A stretch of protein surface built from glycine, proline and asparagine offers an antibody few large side chains to grip, and when it is ringed by both charged and hydrophobic residues, a binder has to accommodate several kinds of chemistry at once. Such a site was the problem here, on a DNA-binding protein H-NS-like C-terminal domain-containing protein from unclassified Alphaproteobacteria.

The target sequence, possibly one domain of the protein, was: MASKLPNIDNLSLPDLNELAARVQKAIAARKDEAKAEALNKLKALASAEGFSLDELMGKGPGGRRQRSDKGMKLKAKYVGPNGETYTGRGPTPKWLRTLERRGEKRDKFLVK

The starting antibody Fv was: VH: EVQLVESGGGLVQPGGSLRLSCAASGFTFSVPSENWVRQAPGKGLEWVANILTLTDVIYYVDSVRGRFTISRDNAKNSLYLQMNSLRAEDTAVYYCARHGPTPGSGGATYIQYWGQGTLVTVSS VL: DIQMTQSPSTLSASVGDRVTITCRASQSDIDNLAWYQQKPRKAPKLLIYKASNLQSGVPSRFSGSGSGTEFTLTISSLQPDDFATYYCQQQDDIPWTFGGGTKVEIK

Co-folded model of the target and the binder:
Amino acid sequence: MASKLPNIDNLSLPDLNELAARVQKAIAARKDEAKAEALNKLKALASAEGFSLDELMGKGPGGRRQRSDKGMKLKAKYVGPNGETYTGRGPTPKWLRTLERRGEKRDKFLVK
Amino acid sequence: EVQLVESGGGLVQPGGSLRLSCAASGFTFSVPSENWVRQAPGKGLEWVANILTLTDVIYYVDSVRGRFTISRDNAKNSLYLQMNSLRAEDTAVYYCARHGPTPGSGGATYIQYWGQGTLVTVSS
Amino acid sequence: DIQMTQSPSTLSASVGDRVTITCRASQSDIDNLAWYQQKPRKAPKLLIYKASNLQSGVPSRFSGSGSGTEFTLTISSLQPDDFATYYCQQQDDIPWTFGGGTKVEIK
């Protein structure tokens, strides 16, 4: 862990700013990956004890959870072949345009 | 621990049929797509078919369309591939494969979980 | 169908070498490009998704780059564990085609 870091003393101010931005992005990505991995481990542990993680978190069949709307995120109307989502609002995403160019009708991908 | 286990491979003559099965265990999360991918001996990977789990939309590679049928049994957490009118060029190890979990962001997912494969040999 | 052309088909290198594998698409605007590692008689393992994102648990010596029609997988310092065959795959248009593979052999 020690002293394997690059020497930054000779970098210009613009380069230092770019490096800082790249470091923050990398940290965020590592945190997201670590959270996903930790969540999978928690789900596996819960399953081994006979629960789903949602049950332990109060989201299971008798539990109540108040949703927090994040503003622009709406419930997906369409789901694509790779799990891509589209609300039906705004520009048609590339995955759906590609399918429509093949002659597919978008209703085929409606979430029912 | 997640696991995918294929079965049903074997030796069959041209024109014959086989049904492959894939039993999934340990998946406590949903995935958007389930796939069959094959690999002929000494050759590369070839995507064969998928089924979308929310809509049951199915796609096939052209070389198998009309001969192969993909299906699911959610109660058994199993994926199937019925292979009819088999040809020598269908000889391959067949992998069952699943995409990673659906992200909250709505972005694309990728094939992440694989079984160890089952060998299908089509030979006179 | 989108053709994915991988080069080289076989590559010999020493431990510590920088290795670069190239994948070219027959059509432009490929966004959903994955890289897989496969060892003999084993199932493939996802290394890189969306051209440049490192899958969890994959060593940082692996990296992906490229956009449009040209994509590369780089191993910055080849290790003995990296002896394997590598495949690219596009997921933008069905069928989801793989490249022909690159076998990396340790000298």
């Amino acid at each position: 862990m020690a002293s394997k870091l690059p020497n930054i003393d000779n970098l210009s101010l613009p380069d230092l700013n770019e490096l800082a931005a790249r470091v923050q992005k990398a940290i965020a990505a590592r945190k997201d990956e670590a959270k996903a991995e930790a969540l999978n481990k928690l789900k596996a542990l819960a399953s081994a004890e006979g629960f789903s993680l949602d049950e332990l978190m109060g989201k299971g069949p008798g539990g109540r959870r108040q949703r927090s709307d994040k503003g622009m995120k709406l419930k997906a109307k369409y789901v694509g072949p790779n799990g891509e989502t589209y609300t039906g609002r705004g520009p048609t995403p590339k995955w759906l345009r590609t399918l429509e160019r093949r002659g597919e009708k978008r209703d085929k991908f409606l979430v029912k | 621990e997640v696991q995918l286990v294929e079965s049903g491979g074997g030796l069959v003559q041209p024109g014959g049929s086989l049904r492959l099965s894939c039993a999934a265990s340990g998946f406590t999360f949903s995935v958007p797509s389930e796939n069959w991918v094959r690999q002929a001996p000494g050759k590369g990977l070839e995507w064969v078919a998928n089924i979308l789990t929310l809509t049951d939309v199915i796609y096939y590679v052209d070389s198998v369309r009309g001969r192969f049928t993909i299906s699911r049994d959610n109660a058994k957490n199993s994926l199937y591939l019925q292979m009819n009118s088999l040809r020598a060029e269908d000889t391959a190890v067949y992998y069952c494969a699943r995409h990673g979990p659906t992200p909250g962001s709505g972005g694309a997912t990728y094939i992440q979980y694989w079984g160890q494969g089952t060998l299908v040999t089509v030979s006179s | 169908d989108i053709q994915m052309t991988q080069s080289p088909s076989t590559l010999s290198a020493s431990v510590g070498d920088r290795v670069t594998i190239t994948c070219r698409a027959s059509q432009s605007d490929i966004d959903n490009l994955a890289w897989y590692q496969q060892k003999p008689r084993k199932a493939p393992k996802l290394l890189i998704y969306k051209a440049s994102n490192l899958q969890s648990g994959v060593p940082s010596r692996f990296s992906g780059s490229g956009s449009g029609t040209e994509f590369t997988l780089t191993i910055s310092s080849l290790q003995p564990d990296d002896f394997a065959t590598y495949y690219c795959q596009q997921q933008d248009d069905i069928p989801w085609t793989f490249g022909g593979g690159t076998k990396v052999e340790i000298k």

Every structure and every effect on binding below was computed, not measured. Residues were numbered sequentially along each chain, without an antibody numbering scheme. Each mutant was made from the best design so far, the incumbent, and compared with it.

The first mutant carried heavy p.His99Gln in CDR-H3, where the histidine lay against target Asn82. It came out level with the incumbent in the prediction and was not kept. The glutamine only grazed target Pro81, and light Gln91 stopped packing against target Asn82, but the shifted antibody gained hydrogen bonds from its light backbone to target Asn40 and Lys43. Gains and losses may have cancelled.

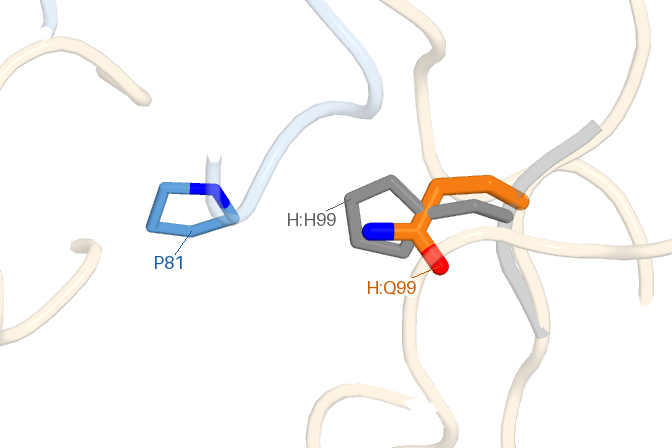
Heavy p.His99Gln is shown near target Pro81, with the old binder laid onto the new pose, the old side chain gray, the new one orange and the target blue. Throughout, dashed lines are the polar contacts of just the one model drawn; the discussion ignores those that don't recur across predictions.

Light p.Leu54Val shortened a CDR-L2 residue that had no stable contact with the target. The substitution was computed to be neutral, and the incumbent stayed. Although the pose moved, valine found no partner either, which probably explained the indifference.

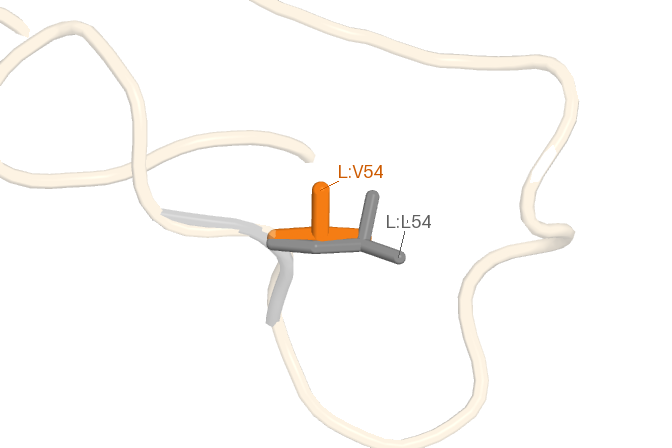
Light p.Leu54Val is shown with no target residue near enough to draw.

Heavy p.Thr109Ile replaced a CDR-H3 threonine that hydrogen-bonded to the backbone of target Asn82 through both its main chain and its side chain. By the model, this mutant was less likely to bind, and it was dropped. No reliable arrangement of the complex emerged, so its contacts could not be read. Isoleucine lacks a hydroxyl and adds bulk, and either could have been costly so close to the target backbone.

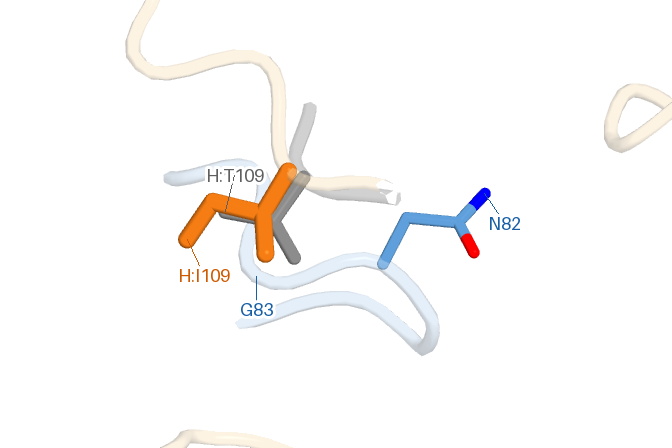
Heavy p.Thr109Ile is laid onto the earlier pose beside target Asn82 and Gly83.

Heavy p.Gly104Ala and heavy p.Gly106Gln came together in CDR-H3. The former glycine had no lasting contact, while the latter shared a backbone hydrogen bond with target Thr85. The mutant was about as likely to bind as the incumbent, by the model, and was set aside. Neither new residue held on to the target, suggesting that the bond to target Thr85 was dispensable.

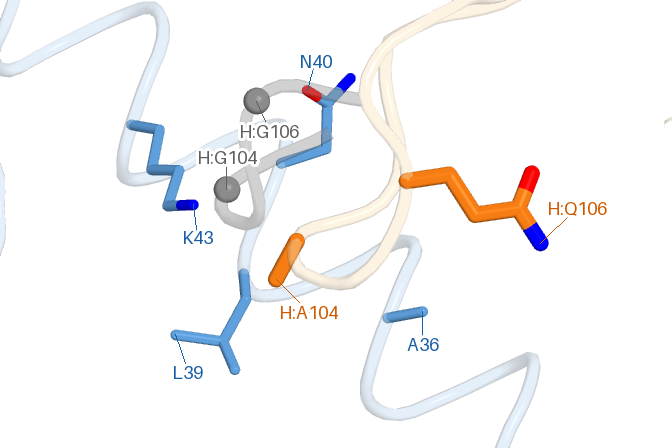
Heavy p.Gly104Ala and p.Gly106Gln are shown with target Ala36, Leu39, Asn40 and Lys43.

The next mutant combined heavy p.Leu52Ile with heavy p.Thr109Ser. The CDR-H2 leucine rested on target Pro81 and Phe109, and the threonine bonded to the backbone of target Asn82. The pair came out ahead in the prediction, giving a new incumbent. Serine preserved the threonine's hydrogen bonds, and isoleucine added target Gly80 to the leucine's partners. In the shifted pose, heavy Ser33 and Thr102 bonded to the backbone of target Pro81 and Gly83, respectively, while heavy Leu54 left target Val79. A closer fit around the target backbone was a plausible reason, though neither substitution could be credited alone.

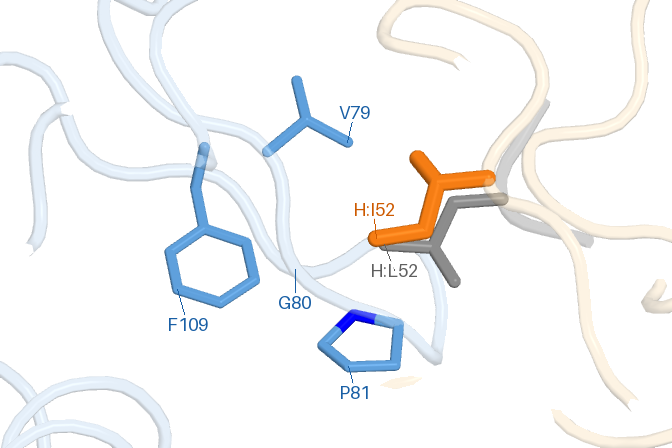
Heavy p.Leu52Ile is shown with target Val79, Gly80, Pro81 and Phe109.

Heavy p.Tyr59Phe removed the hydroxyl from a CDR-H2 tyrosine that hydrogen-bonded to target Glu104 and lay against both that residue and target Phe109. The substitution was computed to be favorable and was carried forward. The ring lost the hydrogen bond but kept both neighbours and also reached target Pro81 and Leu99. As the pose adjusted, heavy Leu54 regained target Val79, while target Arg102 lost its salt bridge to light Asp93 and came near the like-charged heavy Arg65. Without a hydroxyl to satisfy, the ring probably settled better among nonpolar side chains, enough to outweigh those electrostatic costs.

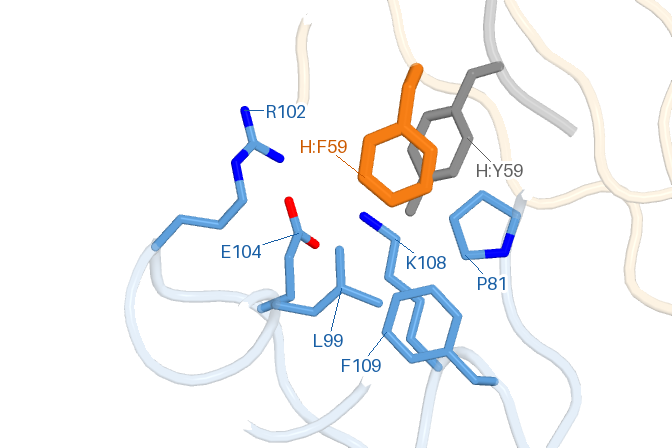
Heavy p.Tyr59Phe is shown among target Pro81, Leu99, Arg102, Glu104, Lys108 and Phe109.

Heavy p.Ile52Val was paired with heavy p.Ala108Gln. The isoleucine touched target Gly80, Pro81 and Phe109, and the CDR-H3 alanine touched target Glu84. This mutant fell behind in the prediction and was discarded. Valine reached only target Pro81, whereas glutamine gained a hydrogen bond to target Glu84 and contact with target Asn82. CDR-H3 also lost its bonds to the backbone of target Gly83 and Thr85. Thinner hydrophobic packing, a loop displaced by the glutamine, or both could have been responsible.

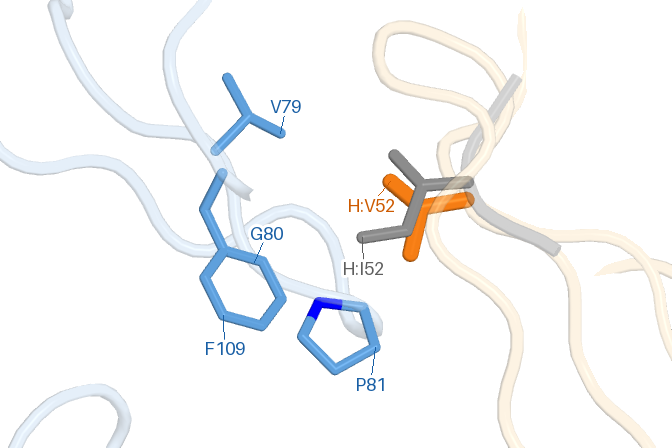
Heavy p.Ile52Val is shown with target Val79, Gly80, Pro81 and Phe109.

Heavy p.Gly106Tyr put a large ring on the glycine whose backbone bonded to target Thr85. The prediction was essentially unchanged, so the glycine stayed. Tyrosine leaned on target Thr85 in place of the hydrogen bond, and light Asp92 gained a salt bridge to target Lys94. As with glutamine earlier, this position appeared to accept bulk without profiting from it.

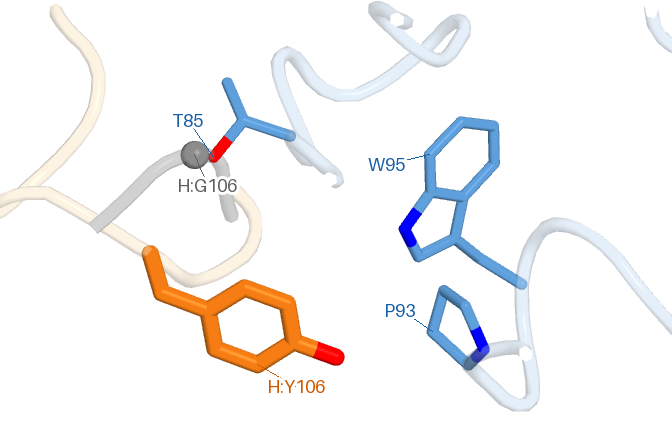
Heavy p.Gly106Tyr is shown with target Thr85, Pro93 and Trp95.

Another mutant joined heavy p.Thr55Trp to light p.Leu54Thr. The CDR-H2 threonine skimmed target Lys108, Phe109 and Leu110, and in this incumbent the light leucine lay against target Asn40 and Ala44. By the model, the mutant was far less likely to bind, and neither substitution was kept. Tryptophan spread over target Val79, Phe109 and Val111, while the new light threonine made no stable contact. In the altered pose, heavy Ile52 left target Gly80, heavy Thr102 lost its bond to target Gly83, and light Gln91 no longer packed against target Asn82. The bulky indole may have levered the antibody away from the centre of the site, although a share for the light substitution could not be excluded.

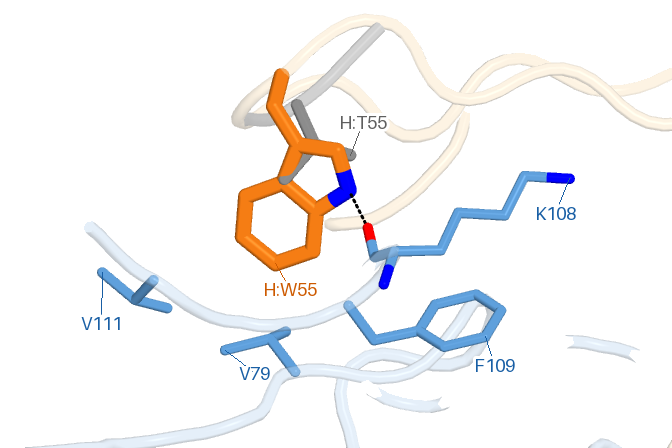
Heavy p.Thr55Trp is shown with target Val79, Lys108, Phe109 and Val111.

Heavy p.Ser33Gly and heavy p.Val57Ile altered a CDR-H1 serine bonded to the backbone of target Pro81 and a CDR-H2 valine resting on target Lys108 and Phe109. Together they were computed to be unfavorable, and the incumbent stood. Glycine had no hydroxyl to make the bond, and isoleucine, despite its greater size, retained only target Lys108. Either loss might have accounted for the result.

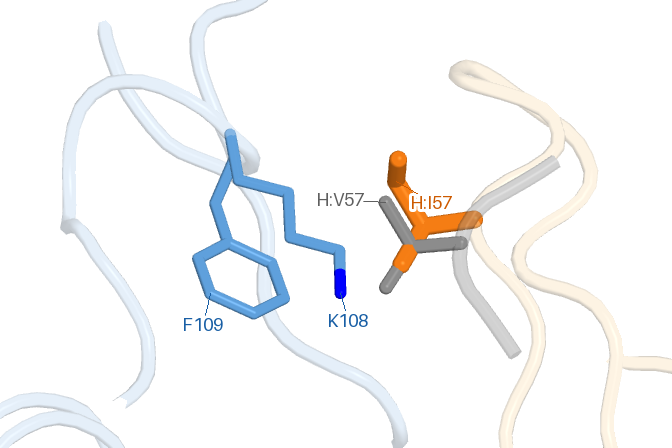
Heavy p.Val57Ile is shown beside target Lys108 and Phe109.

Heavy p.Leu54Gln came with light p.Asp93Tyr. The CDR-H2 leucine contacted target Val79, and the CDR-L3 aspartate contacted target Thr98. This mutant was more likely to bind, by the model, and became the incumbent. Both new residues kept the old partners, so their own contacts did not explain the gain. Elsewhere, heavy Asn50 bonded to the backbone of target Pro81, heavy Thr55 settled onto target Phe109, and heavy Phe59 reached target Arg102. The benefit may have been indirect and could not be assigned to one substitution.

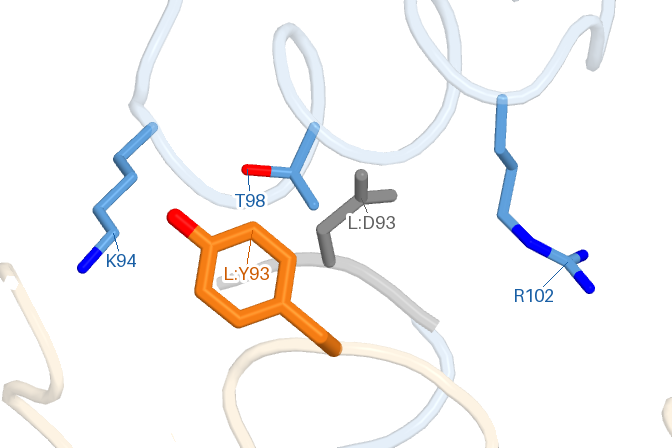
Light p.Asp93Tyr is shown with target Lys94, Thr98 and Arg102.

Heavy p.Thr102Phe was tested with light p.Trp96Tyr. The CDR-H3 threonine touched target Gly83 and bonded to its backbone, while the CDR-L3 tryptophan covered target Pro81 and Asn82. The combination came out behind in the prediction and was not retained. Phenylalanine still touched target Gly83 but without the bond, and tyrosine only brushed the tryptophan's partners. Heavy Asn50 and Phe59 also lost their hold on target Pro81. A looser enclosure of that proline was a likely cause, with the two substitutions' shares unresolved.

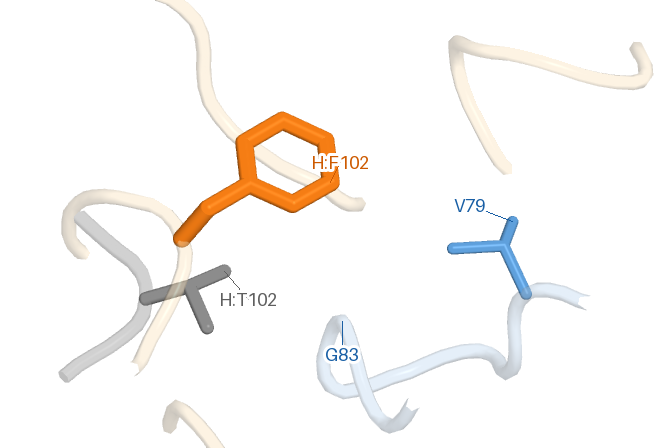
Heavy p.Thr102Phe is shown with target Val79 and Gly83.

Light p.Leu54Trp enlarged the CDR-L2 leucine, which by then was again without a steady partner. The mutant tied with the incumbent in the prediction and was left aside. Tryptophan made no lasting contact either, and heavy Gln54 slipped off target Val79 at no evident cost. As with valine, the light position seemed too peripheral to matter much.

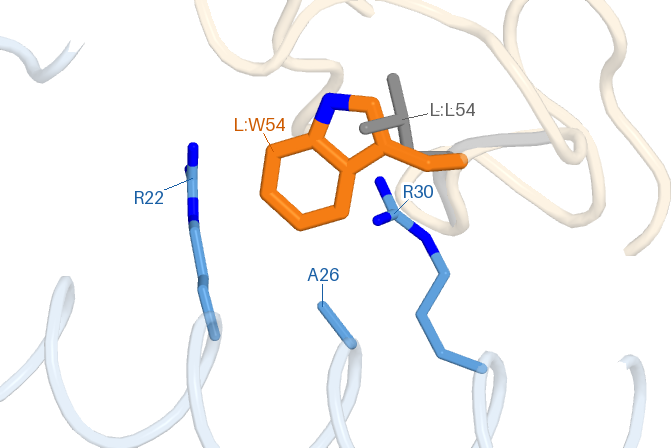
Light p.Leu54Trp is shown with target Arg22, Ala26 and Arg30.

Heavy p.Ser105Pro and light p.Asn53Thr changed a CDR-H3 serine with no stable contact and a CDR-L2 asparagine lying against target Ser52. The pair was computed to be neither favorable nor unfavorable, and the incumbent remained. Proline just reached target Thr85, and threonine had no regular partner. Heavy Asn50, Thr102 and Gly106 lost their hydrogen bonds to the target backbone, so the contacts did not explain the tie, and those bonds were perhaps less important than they looked.

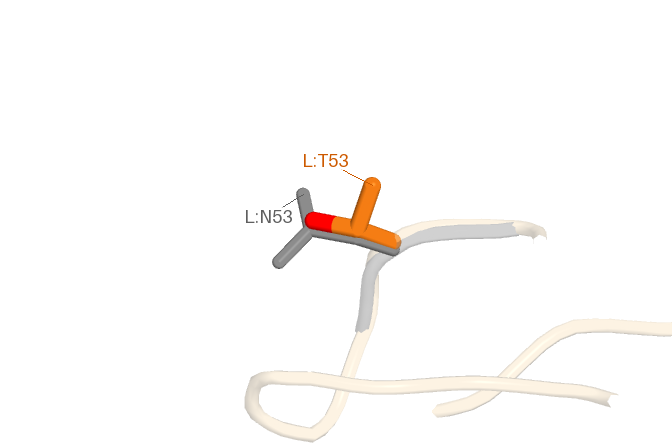
Light p.Asn53Thr is shown with no target residue within drawing range.

The best design overall carried heavy p.Leu52Ile, p.Leu54Gln, p.Tyr59Phe and p.Thr109Ser, together with light p.Asp93Tyr. It came out far ahead of the starting antibody in the prediction, and its interface was modelled with confidence.

Its sequence was: VH: EVQLVESGGGLVQPGGSLRLSCAASGFTFSVPSENWVRQAPGKGLEWVANIITQTDVIFYVDSVRGRFTISRDNAKNSLYLQMNSLRAEDTAVYYCARHGPTPGSGGASYIQYWGQGTLVTVSS VL: DIQMTQSPSTLSASVGDRVTITCRASQSDIDNLAWYQQKPRKAPKLLIYKASNLQSGVPSRFSGSGSGTEFTLTISSLQPDDFATYYCQQQDYIPWTFGGGTKVEIK

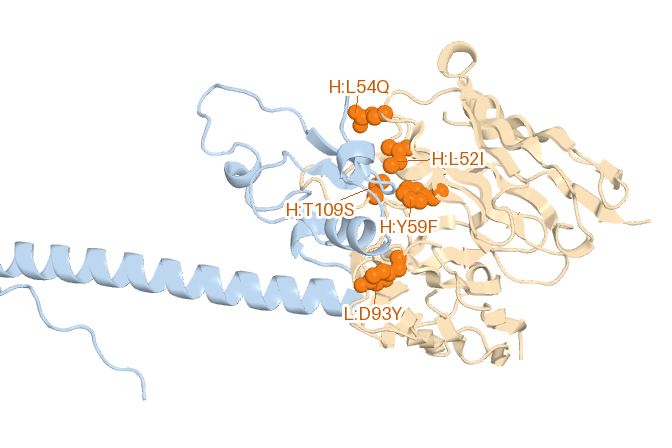
The whole final complex is shown with the target pale blue, the binder pale orange and the side chains that differ from the start as orange spheres.

The predictions favored a binder that enclosed target Gly80 to Gly83 and covered the adjacent hydrophobic surface at target Leu99 and Phe109. The preferred packing came from isoleucine at heavy 52, valine at heavy 57, tryptophan at light 96 and phenylalanine at heavy 59, the only position where a gain was traced to a single substitution. Small hydroxyl side chains at heavy 33 and 109 suited the backbone of target Pro81 and Asn82. Light Gln91 also engaged target Asn82, and light Asp31 and Asp92 paired with target Lys94, though these light positions were never varied. At the rim, heavy Gln54 and light Tyr93 were favored as a pair, while the substitutions tried at heavy 104 to 106 made little difference.

The predictions argued against isoleucine at heavy 109 and, with the caution owed to paired substitutions, against large aromatics at heavy 55 or 102 and smaller residues at heavy 33, heavy 52 or light 96. They favored a close fit around target Pro81 and Asn82 over extra contacts at the edge of the site.